# Mutating a minibinder against an Armillaria NTPase-associated protein

The target was the NACHT-NTPase and P-loop NTPases N-terminal domain-containing protein from Armillaria.

Target sequence, possibly a single domain: MLVLNASLQVASLVEASNIPYVEKLAKVSVAVIELLEKKAKNKEDVKELCESITNTVDVIKALVSMHGEQGAAYFKDICTEMERYLTGIADNLKDA

Starting binder: MMEEFERSFERLLRKTAAEYLEDRRRRRDDDDDDDDDDDEEEEEEFLSLLDSLRSNVRKWLRLLRSIMSAL

This is the structural model for those sequences.
């Protein structure tokens, strides 16, 4: 039951995001968390992972807010790299 | 793969910080704005938030490594 709450927390954050590359990062993060909730023995670690990712997205939103469109340009590459990595993790988890 | 990501992420963070600091220096040198105290505070906040981002990413990479090795 707590497992669904972790996924819902990240999904809530995705819906609050107005920046496309942040939204993509948050969506792939949800996919990874959902796969880990199915596979991981220690659900507490998955919950902690979810909280850490939520905090990360909050920090990115703050940084973008400080600089508007210029901030968006600074963080697009960072978010794209993070998304690419997490997509690879999700693909590996599906094959397991 | 995680090691490659960590290197790329650290490089991108350093690039972002360096470009931000360069842009601020050019604005200060060319700009009419004399309010240096606010500029220093904004710079410290930006660099502090970048450090928070680095710390958060390192935390969930550590967690992710731990979870995946237990599978």
């Amino acid at each position: 039951m707590l497992v669904l709450n972790a996924s819902l927390q990240v999904a809530s954050l995705v819906e609050a995001s107005n920046i496309p590359y942040v939204e993509k990062l948050a969506k792939v993060s949800v996919a990874v968390i959902e796969l880990l909730e199915k596979k991981a023995k220690n659900k507490e670690d998955v919950k902690e992972l979810c909280e850490s990712i939520t905090n990360t997205v909050d920090v990115i939103k703050a940084l973008v807010s400080m600089h508007g469109e210029q901030g968006a340009a600074y963080f697009k590459d960072i978010c794209t790299e993070m998304e690419r990595y997490l997509t690879g993790i999700a693909d590996n988890l599906k094959d397991a | 793969m995680m090691e490659e990501f960590e290197r790329s992420f650290e490089r991108l963070l350093r690039k972002t910080a360096a470009e931000y600091l360069e842009d601020r220096r050019r604005r200060r040198d060319d700009d009419d704005d004399d309010d240096d105290d606010d500029d220093e505070e904004e710079e410290e906040e930006f660099l502090s938030l970048l450090d928070s981002l680095r710390s958060n990413v390192r935390k969930w990479l550590r967690l992710l490594r731990s979870i995946m090795s237990a599978l």

Every structure and outcome below came from a computational model, and none was confirmed by experiment.

## Round 1: E19R, E45I, L49G and S66R

The mutations E19R, E45I, L49G and S66R made the design more likely to bind, by the model. On binder helix 2, R66 formed a salt bridge with target D45, which serine had only grazed. I45 kept the contact with target M66, offering it a nonpolar partner, while G49 gave up most of the packing against target L63. On helix 1, R19 settled more closely against target Y74. No single mutation could take the credit, and all four were carried forward as the template, the best design so far.

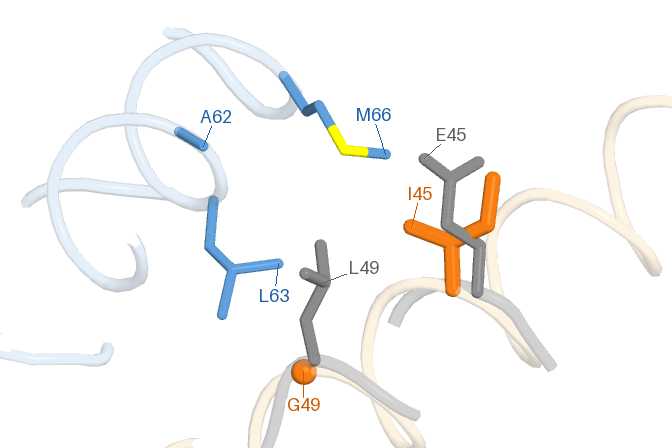
Binder L49G and E45I near target A62, L63 and M66, with old side chains gray, new ones orange and target residues blue. Only one of the repeated predictions is pictured each time, with dashes for its possible hydrogen bonds; some don't hold up in repeat predictions, and the text doesn't count them.

## Round 2: L53F and L64V

With L53F and L64V on helix 2, the model judged binding less likely than for the template. F53 kept leucine's contacts with target T56, I60 and F75 and added I78 and M82. The shorter V64 held target L49 but lost Y85 and I89. Either that loss or crowding by the new ring may have been responsible.

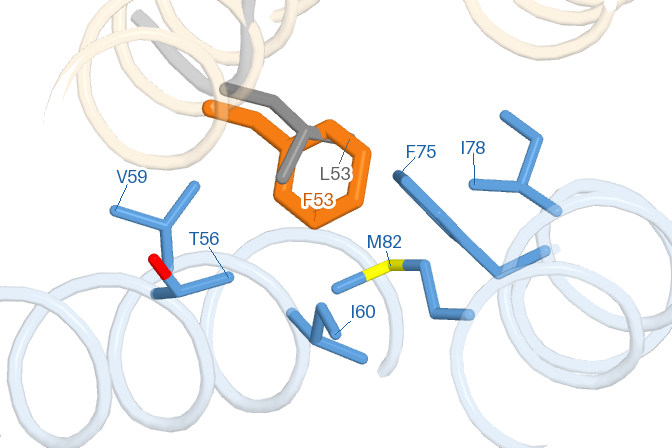
Binder L53F among target T56, I60, F75, I78 and M82.

## Round 3: F5W and S8Q

F5W and S8Q, both on helix 1, left the predicted chance of binding about the same. W5 still lay against target E81 and Y85 but left M82, which binder F9 picked up. Q8 lost serine's hydrogen bond to target E81, suggesting that this bond was dispensable here. The template was kept.

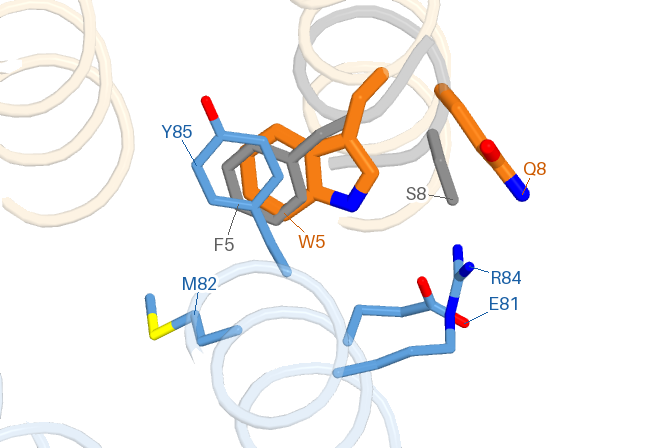
Binder F5W and S8Q beside target E81, M82, R84 and Y85.

## Round 4: S8D and Y20E

Placing S8D and Y20E on helix 1 made binding less likely in the model. D8 put a negative charge beside target E81, where serine had made a hydrogen bond. E20 formed hydrogen bonds to target H67 and Y74 but lost tyrosine's packing against Y74. Charge repulsion and the missing ring were both plausible costs.

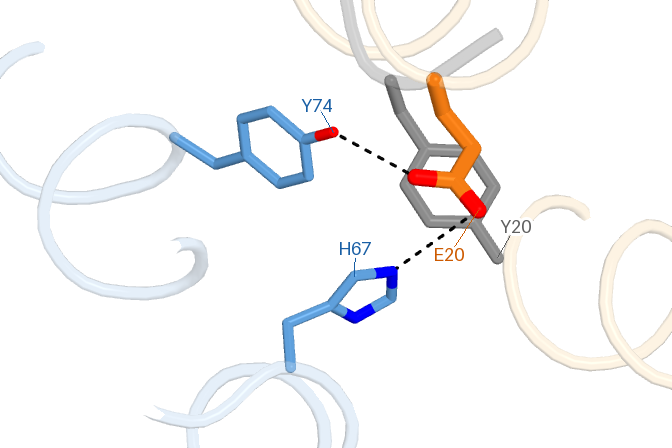
Binder Y20E beside target H67 and Y74.

## Round 5: R19Y and L53V

A design carrying R19Y and L53V was, by the model, about as likely to bind as the template, which stayed in place. Y19 rested on target Y74 as arginine had. V53 kept target T56 and exchanged I60 and F75 for V59, so a smaller nonpolar side chain seemed acceptable there.

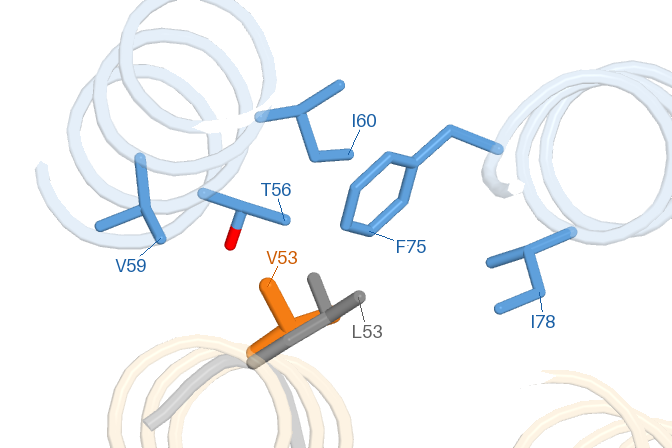
Binder L53V near target T56, V59, I60 and F75.

## Round 6: Y20F and R66L

Y20F and R66L made no real difference to the predicted likelihood of binding and were not kept. Lacking the hydroxyl, F20 retained target Y74 but lost H67. L66 could not form the salt bridge to target D45, which cautioned against crediting that bridge alone for round 1.

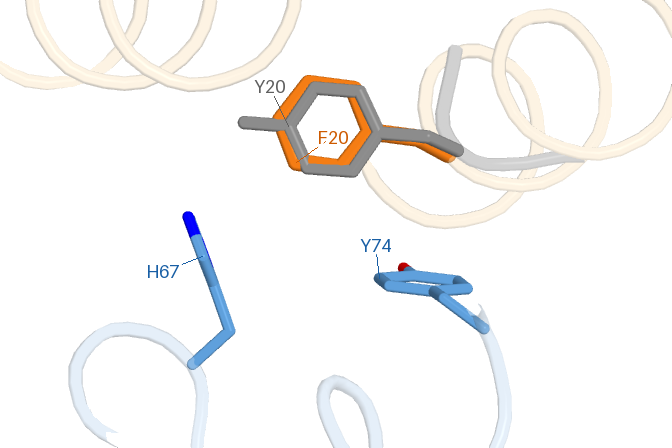
Binder Y20F next to target H67 and Y74.

## Round 7: L53R and I67A

After L53R and I67A on helix 2, the model found the design far less likely to bind. It could not place the binder reliably, so the new contacts were unknown. In the template, L53 lay against target T56, I60 and F75, and I67 against target L36, D45, V46 and L49. Burying a charge in one largely nonpolar patch while removing packing from another could explain the drop.

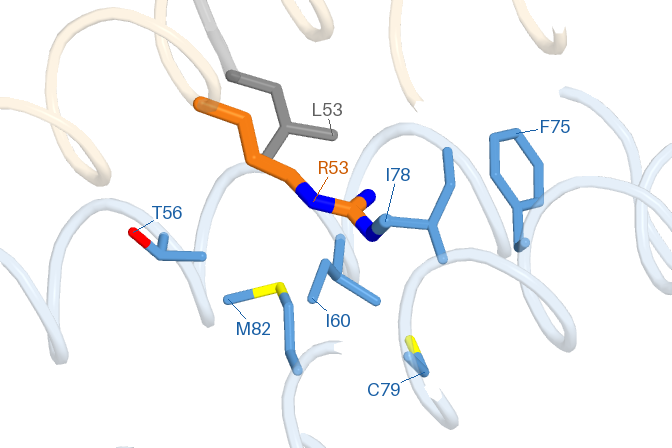
Binder L53R with target T56, I60, F75, I78 and M82.

## Round 8: L12V, E42Y, R66I and A70L

Combining L12V, E42Y, R66I and A70L left modelled binding about as likely as before, and the template stood. On helix 1, V12 preserved leucine's contacts with target D77, I78 and E81. On helix 2, Y42 only brushed target M66 and H67, and L70, like alanine, hardly reached target K41. I66 gave up the salt bridge to target D45, again without an evident net cost.

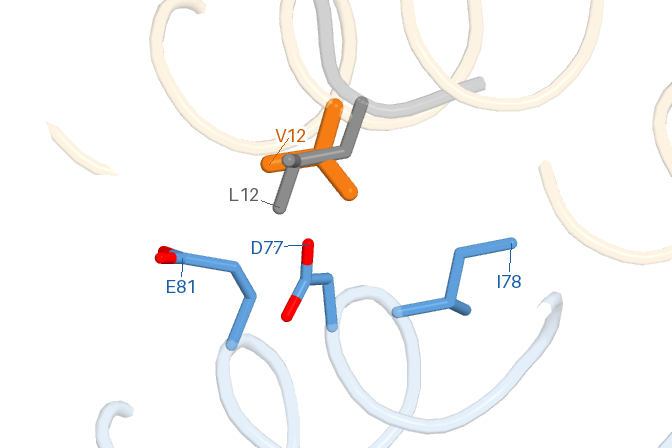
Binder L12V against target D77, I78 and E81.

## Round 9: F5L, F9L, Y20D and E42V

F5L, F9L, Y20D and E42V made binding far less likely, according to the model. L5 kept target Y85 but traded E81 and M82 for R84, while L9 stayed on target I78 and added E81. D20 lost target H67 and Y74, and binder position 42 remained off the interface. Removing three aromatic rings from helix 1 probably loosened its fit, though their separate contributions were unresolved.

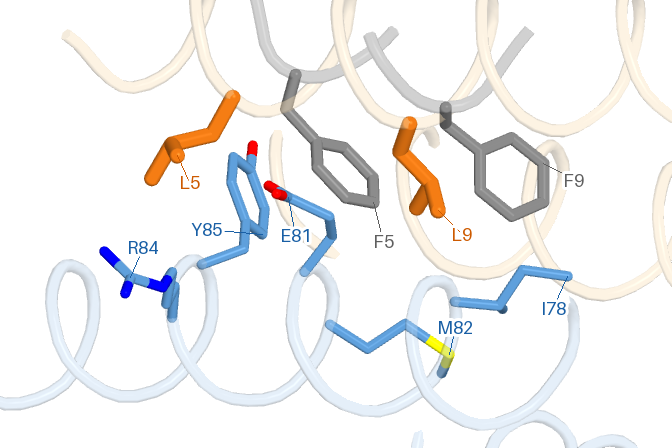
Binder F5L and F9L near target I78, E81, M82, R84 and Y85.

## Round 10: S8A and F46I

The pair S8A and F46I lowered the predicted likelihood of binding. A8 still touched target E81 but had no hydroxyl to bond with it. On helix 2, F46 had spanned target H67, Y74 and F75, whereas I46 reached only H67. Since the serine's bond had been lost harmlessly in round 3, the missing aromatic packing was the likelier cause.

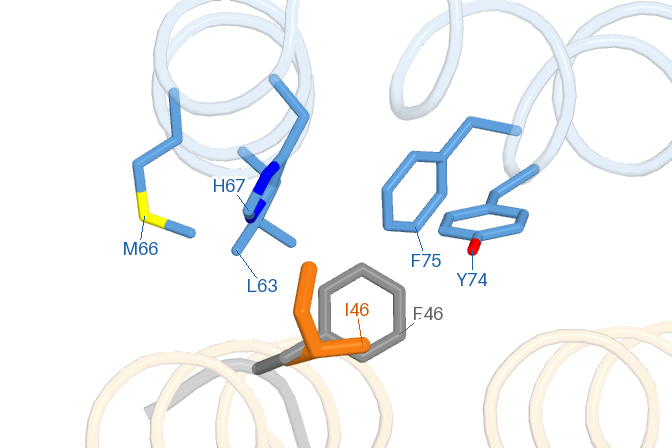
Binder F46I near target H67, Y74 and F75.

## Round 11: D23W and I67W

Two tryptophans, D23W and I67W, gave a design less likely to bind in the model. On helix 1, W23 lost aspartate's hydrogen bond to target Y74. W67 kept target L36 and V46 but moved from D45 and L49 to K39, A40 and L93. Binder M68 and L71 each lost a contact, suggesting that the bulky ring displaced its neighbours.

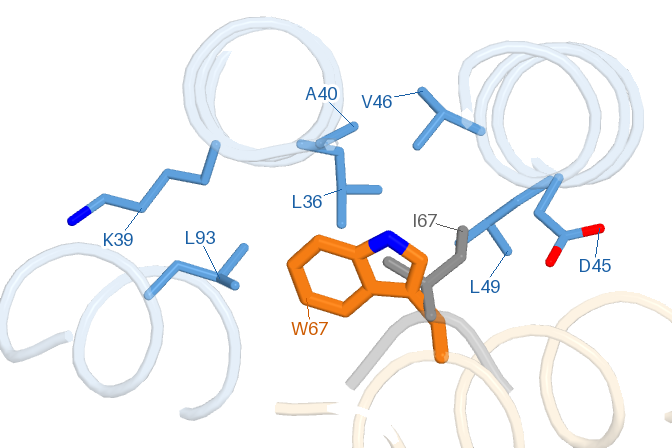
Binder I67W among target L36, K39, A40, V46, L49 and L93.

## Round 12: F46Y, K59P, L63I and R66K

With F46Y, K59P, L63I and R66K on helix 2, predicted binding became far less likely. The contacts did not explain this: Y46 kept target H67, Y74 and F75, I63 kept target E48 and L49, and K66 preserved the salt bridge. P59, like lysine, only grazed target S52. Proline lacks the backbone NH that a helix uses for hydrogen bonding, however, so it may have destabilized the binder itself.

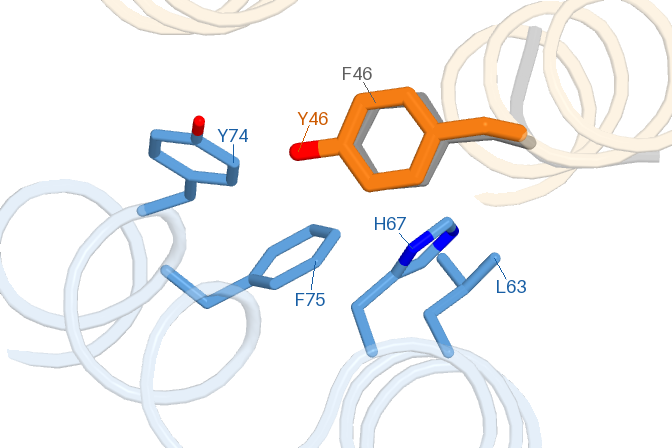
Binder F46Y beside target L63, H67, Y74 and F75.

## Round 13: L12I and Y20F

L12I and Y20F left the design about equally likely to bind, by the model, and neither was adopted. I12 met target D77, I78 and E81, just as leucine and valine had. F20 this time retained both target H67 and Y74. Together with round 6, this suggested that the ring at binder position 20 mattered more than its hydroxyl.

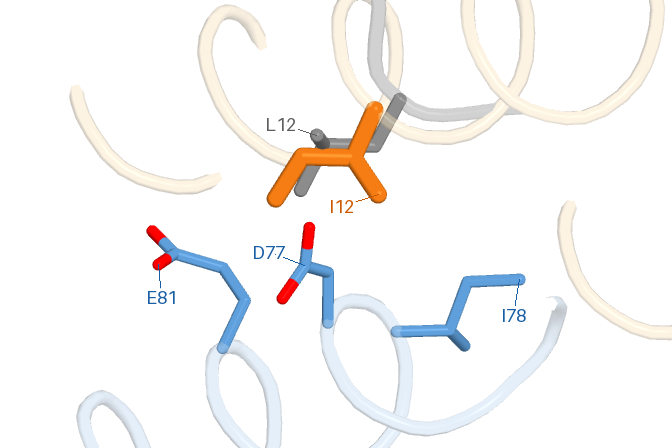
Binder L12I alongside target D77, I78 and E81.

## Round 14: N56L and L64I

Under N56L and L64I, both on helix 2, the computed likelihood of binding held steady and the template remained. L56 kept a backbone hydrogen bond with target S52 and shifted its packing from T56 to N55. I64 lost target Y85 and I89, as valine had, so those lost contacts alone seemed insufficient to explain round 2.

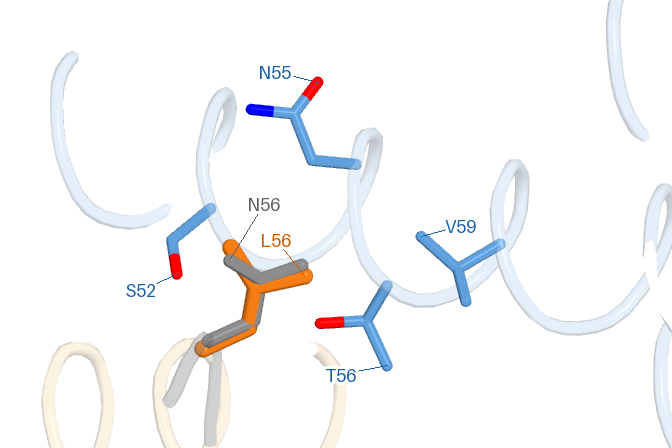
Binder N56L near target S52, N55, T56 and V59.

## Round 15: S8F, F46W, L64F and I67L

The set S8F, F46W, L64F and I67L was less likely to bind, by the model. F8 lost the hydrogen bond to target E81, and L67 lost target L49. Meanwhile W46 added target L63, and F64 added target V32, L36 and L86. The larger rings may have strained the fit even as they touched more of the surface.

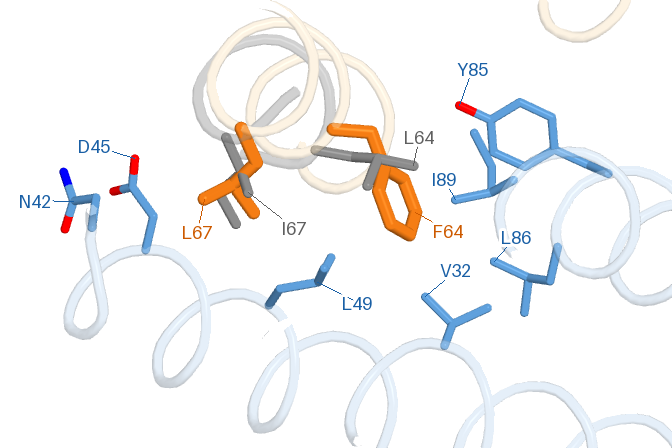
Binder L64F and I67L among target V32, D45, L49, Y85, L86 and I89.

## Round 16: T16I and N56H

T16I and N56H raised the predicted likelihood of binding. On helix 1, I16 surrendered threonine's hydrogen bond to the backbone of target Y74, but added F75 to its packing against Y74 and I78. A fully nonpolar side chain plausibly suited that patch. H56 kept the backbone bond with target S52 and covered both N55 and T56, where asparagine had covered only T56. Both mutations entered the template, their separate effects unknown.

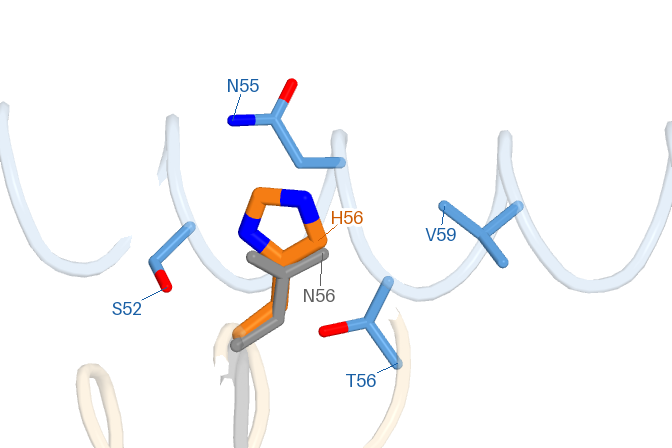
Binder N56H beside target S52, N55, T56 and V59.

## Round 17: M1Q and W60A

M1Q and W60A produced a design more likely to bind in the model, and it became the template. At the binder's N terminus, Q1 only skimmed target Y85, like methionine. On helix 2, W60 had pressed against target L49, S52, I53, M82, Y85 and L86 and hydrogen bonded to T56, whereas A60 scarcely reached the target. These losses did not explain the gain. Perhaps the tryptophan had been too large for the surrounding helix to sit comfortably.

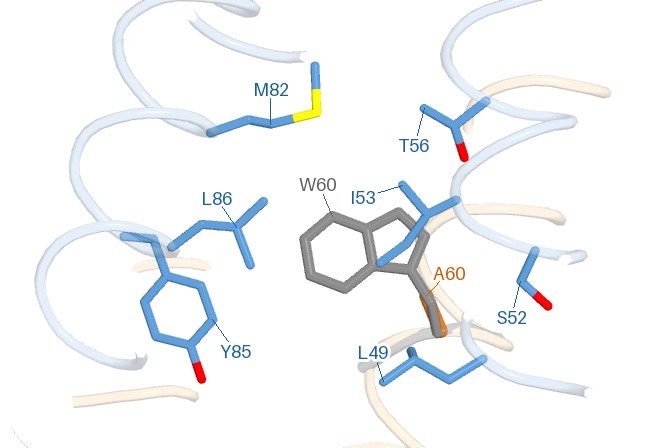
Binder W60A facing target L49, S52, I53, T56, M82, Y85 and L86.

## Round 18: Q1V and R19Y

Following Q1V and R19Y, the model rated binding far less likely. V1 remained at the fringe of target Y85, and Y19 took arginine's place against target Y74. Elsewhere, binder Y20 lost target Y74, and binder S8 lost target E81. The adjacent tyrosines may have competed, but R19Y had appeared harmless on the earlier template in round 5, and the contacts left the size of the drop unexplained.

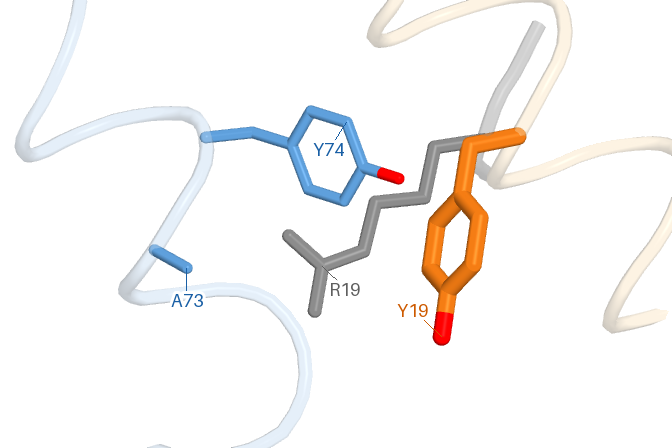
Binder R19Y beside target A73 and Y74.

## Round 19: E3R and S52L

E3R and S52L left the modelled chance of binding essentially unchanged, so the template was retained. On helix 1, R3 made no lasting contact with the target, like the glutamate before it. On helix 2, L52 lay against target V59, which serine had barely reached, but the added nonpolar contact brought no evident benefit.

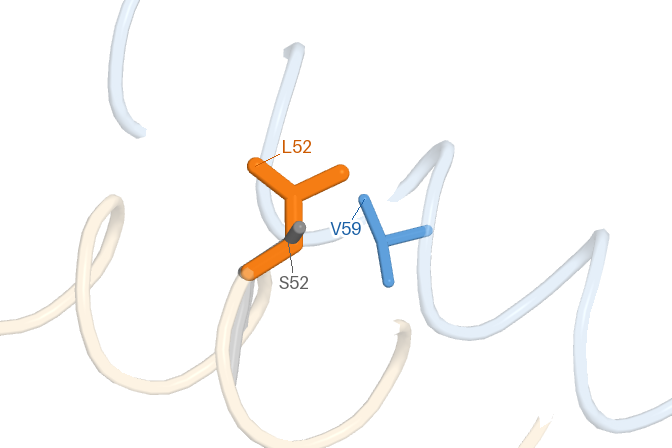
Binder S52L next to target V59.

## The final design

The best design came from round 17 and carried M1Q, T16I, E19R, E45I, L49G, N56H, W60A and S66R. By the model, it was far more likely to bind than the starting binder, and its interface was predicted with confidence.

Final binder: QMEEFERSFERLLRKIAARYLEDRRRRRDDDDDDDDDDDEEEEEIFLSGLDSLRSHVRKALRLLRRIMSAL

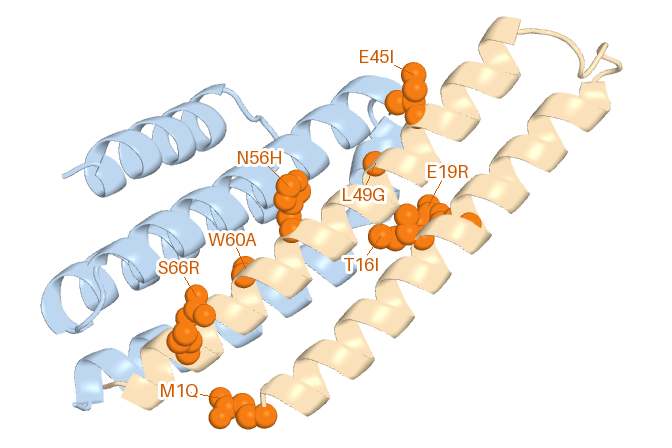
The final complex, with the target pale blue, the binder pale orange and side chains that differ from the start as orange spheres.

## What this target wanted from a binder

The predictions favored two helices presenting a mostly nonpolar face. On binder helix 1, they favored aromatic rings at positions 5 and 9, against target I78, M82 and Y85, and at 20, against target H67 and Y74. Binder position 12 accepted leucine, valine or isoleucine, and isoleucine at 16 accompanied a gain.

On helix 2, the preferred design placed phenylalanine at 46 against target H67, Y74 and F75, and isoleucine at 67 against target L36, V46 and L49. Moderate aliphatic side chains suited binder positions 53 and 64. Histidine at 56 and a small residue at 60 were each favored as part of a pair of mutations. The polar links from binder S8 to target E81 and from binder R66 to target D45 appeared optional.

The predictions disfavored designs with acidic residues at binder positions 8 and 20, arginine at 53, proline within helix 2, phenylalanine at 53 or 64, or replacements for F46 and I67. Each was tested alongside other mutations, so these warnings remained inferences. Overall, the model favored side chains sized to their sites over those that simply touched more of the target.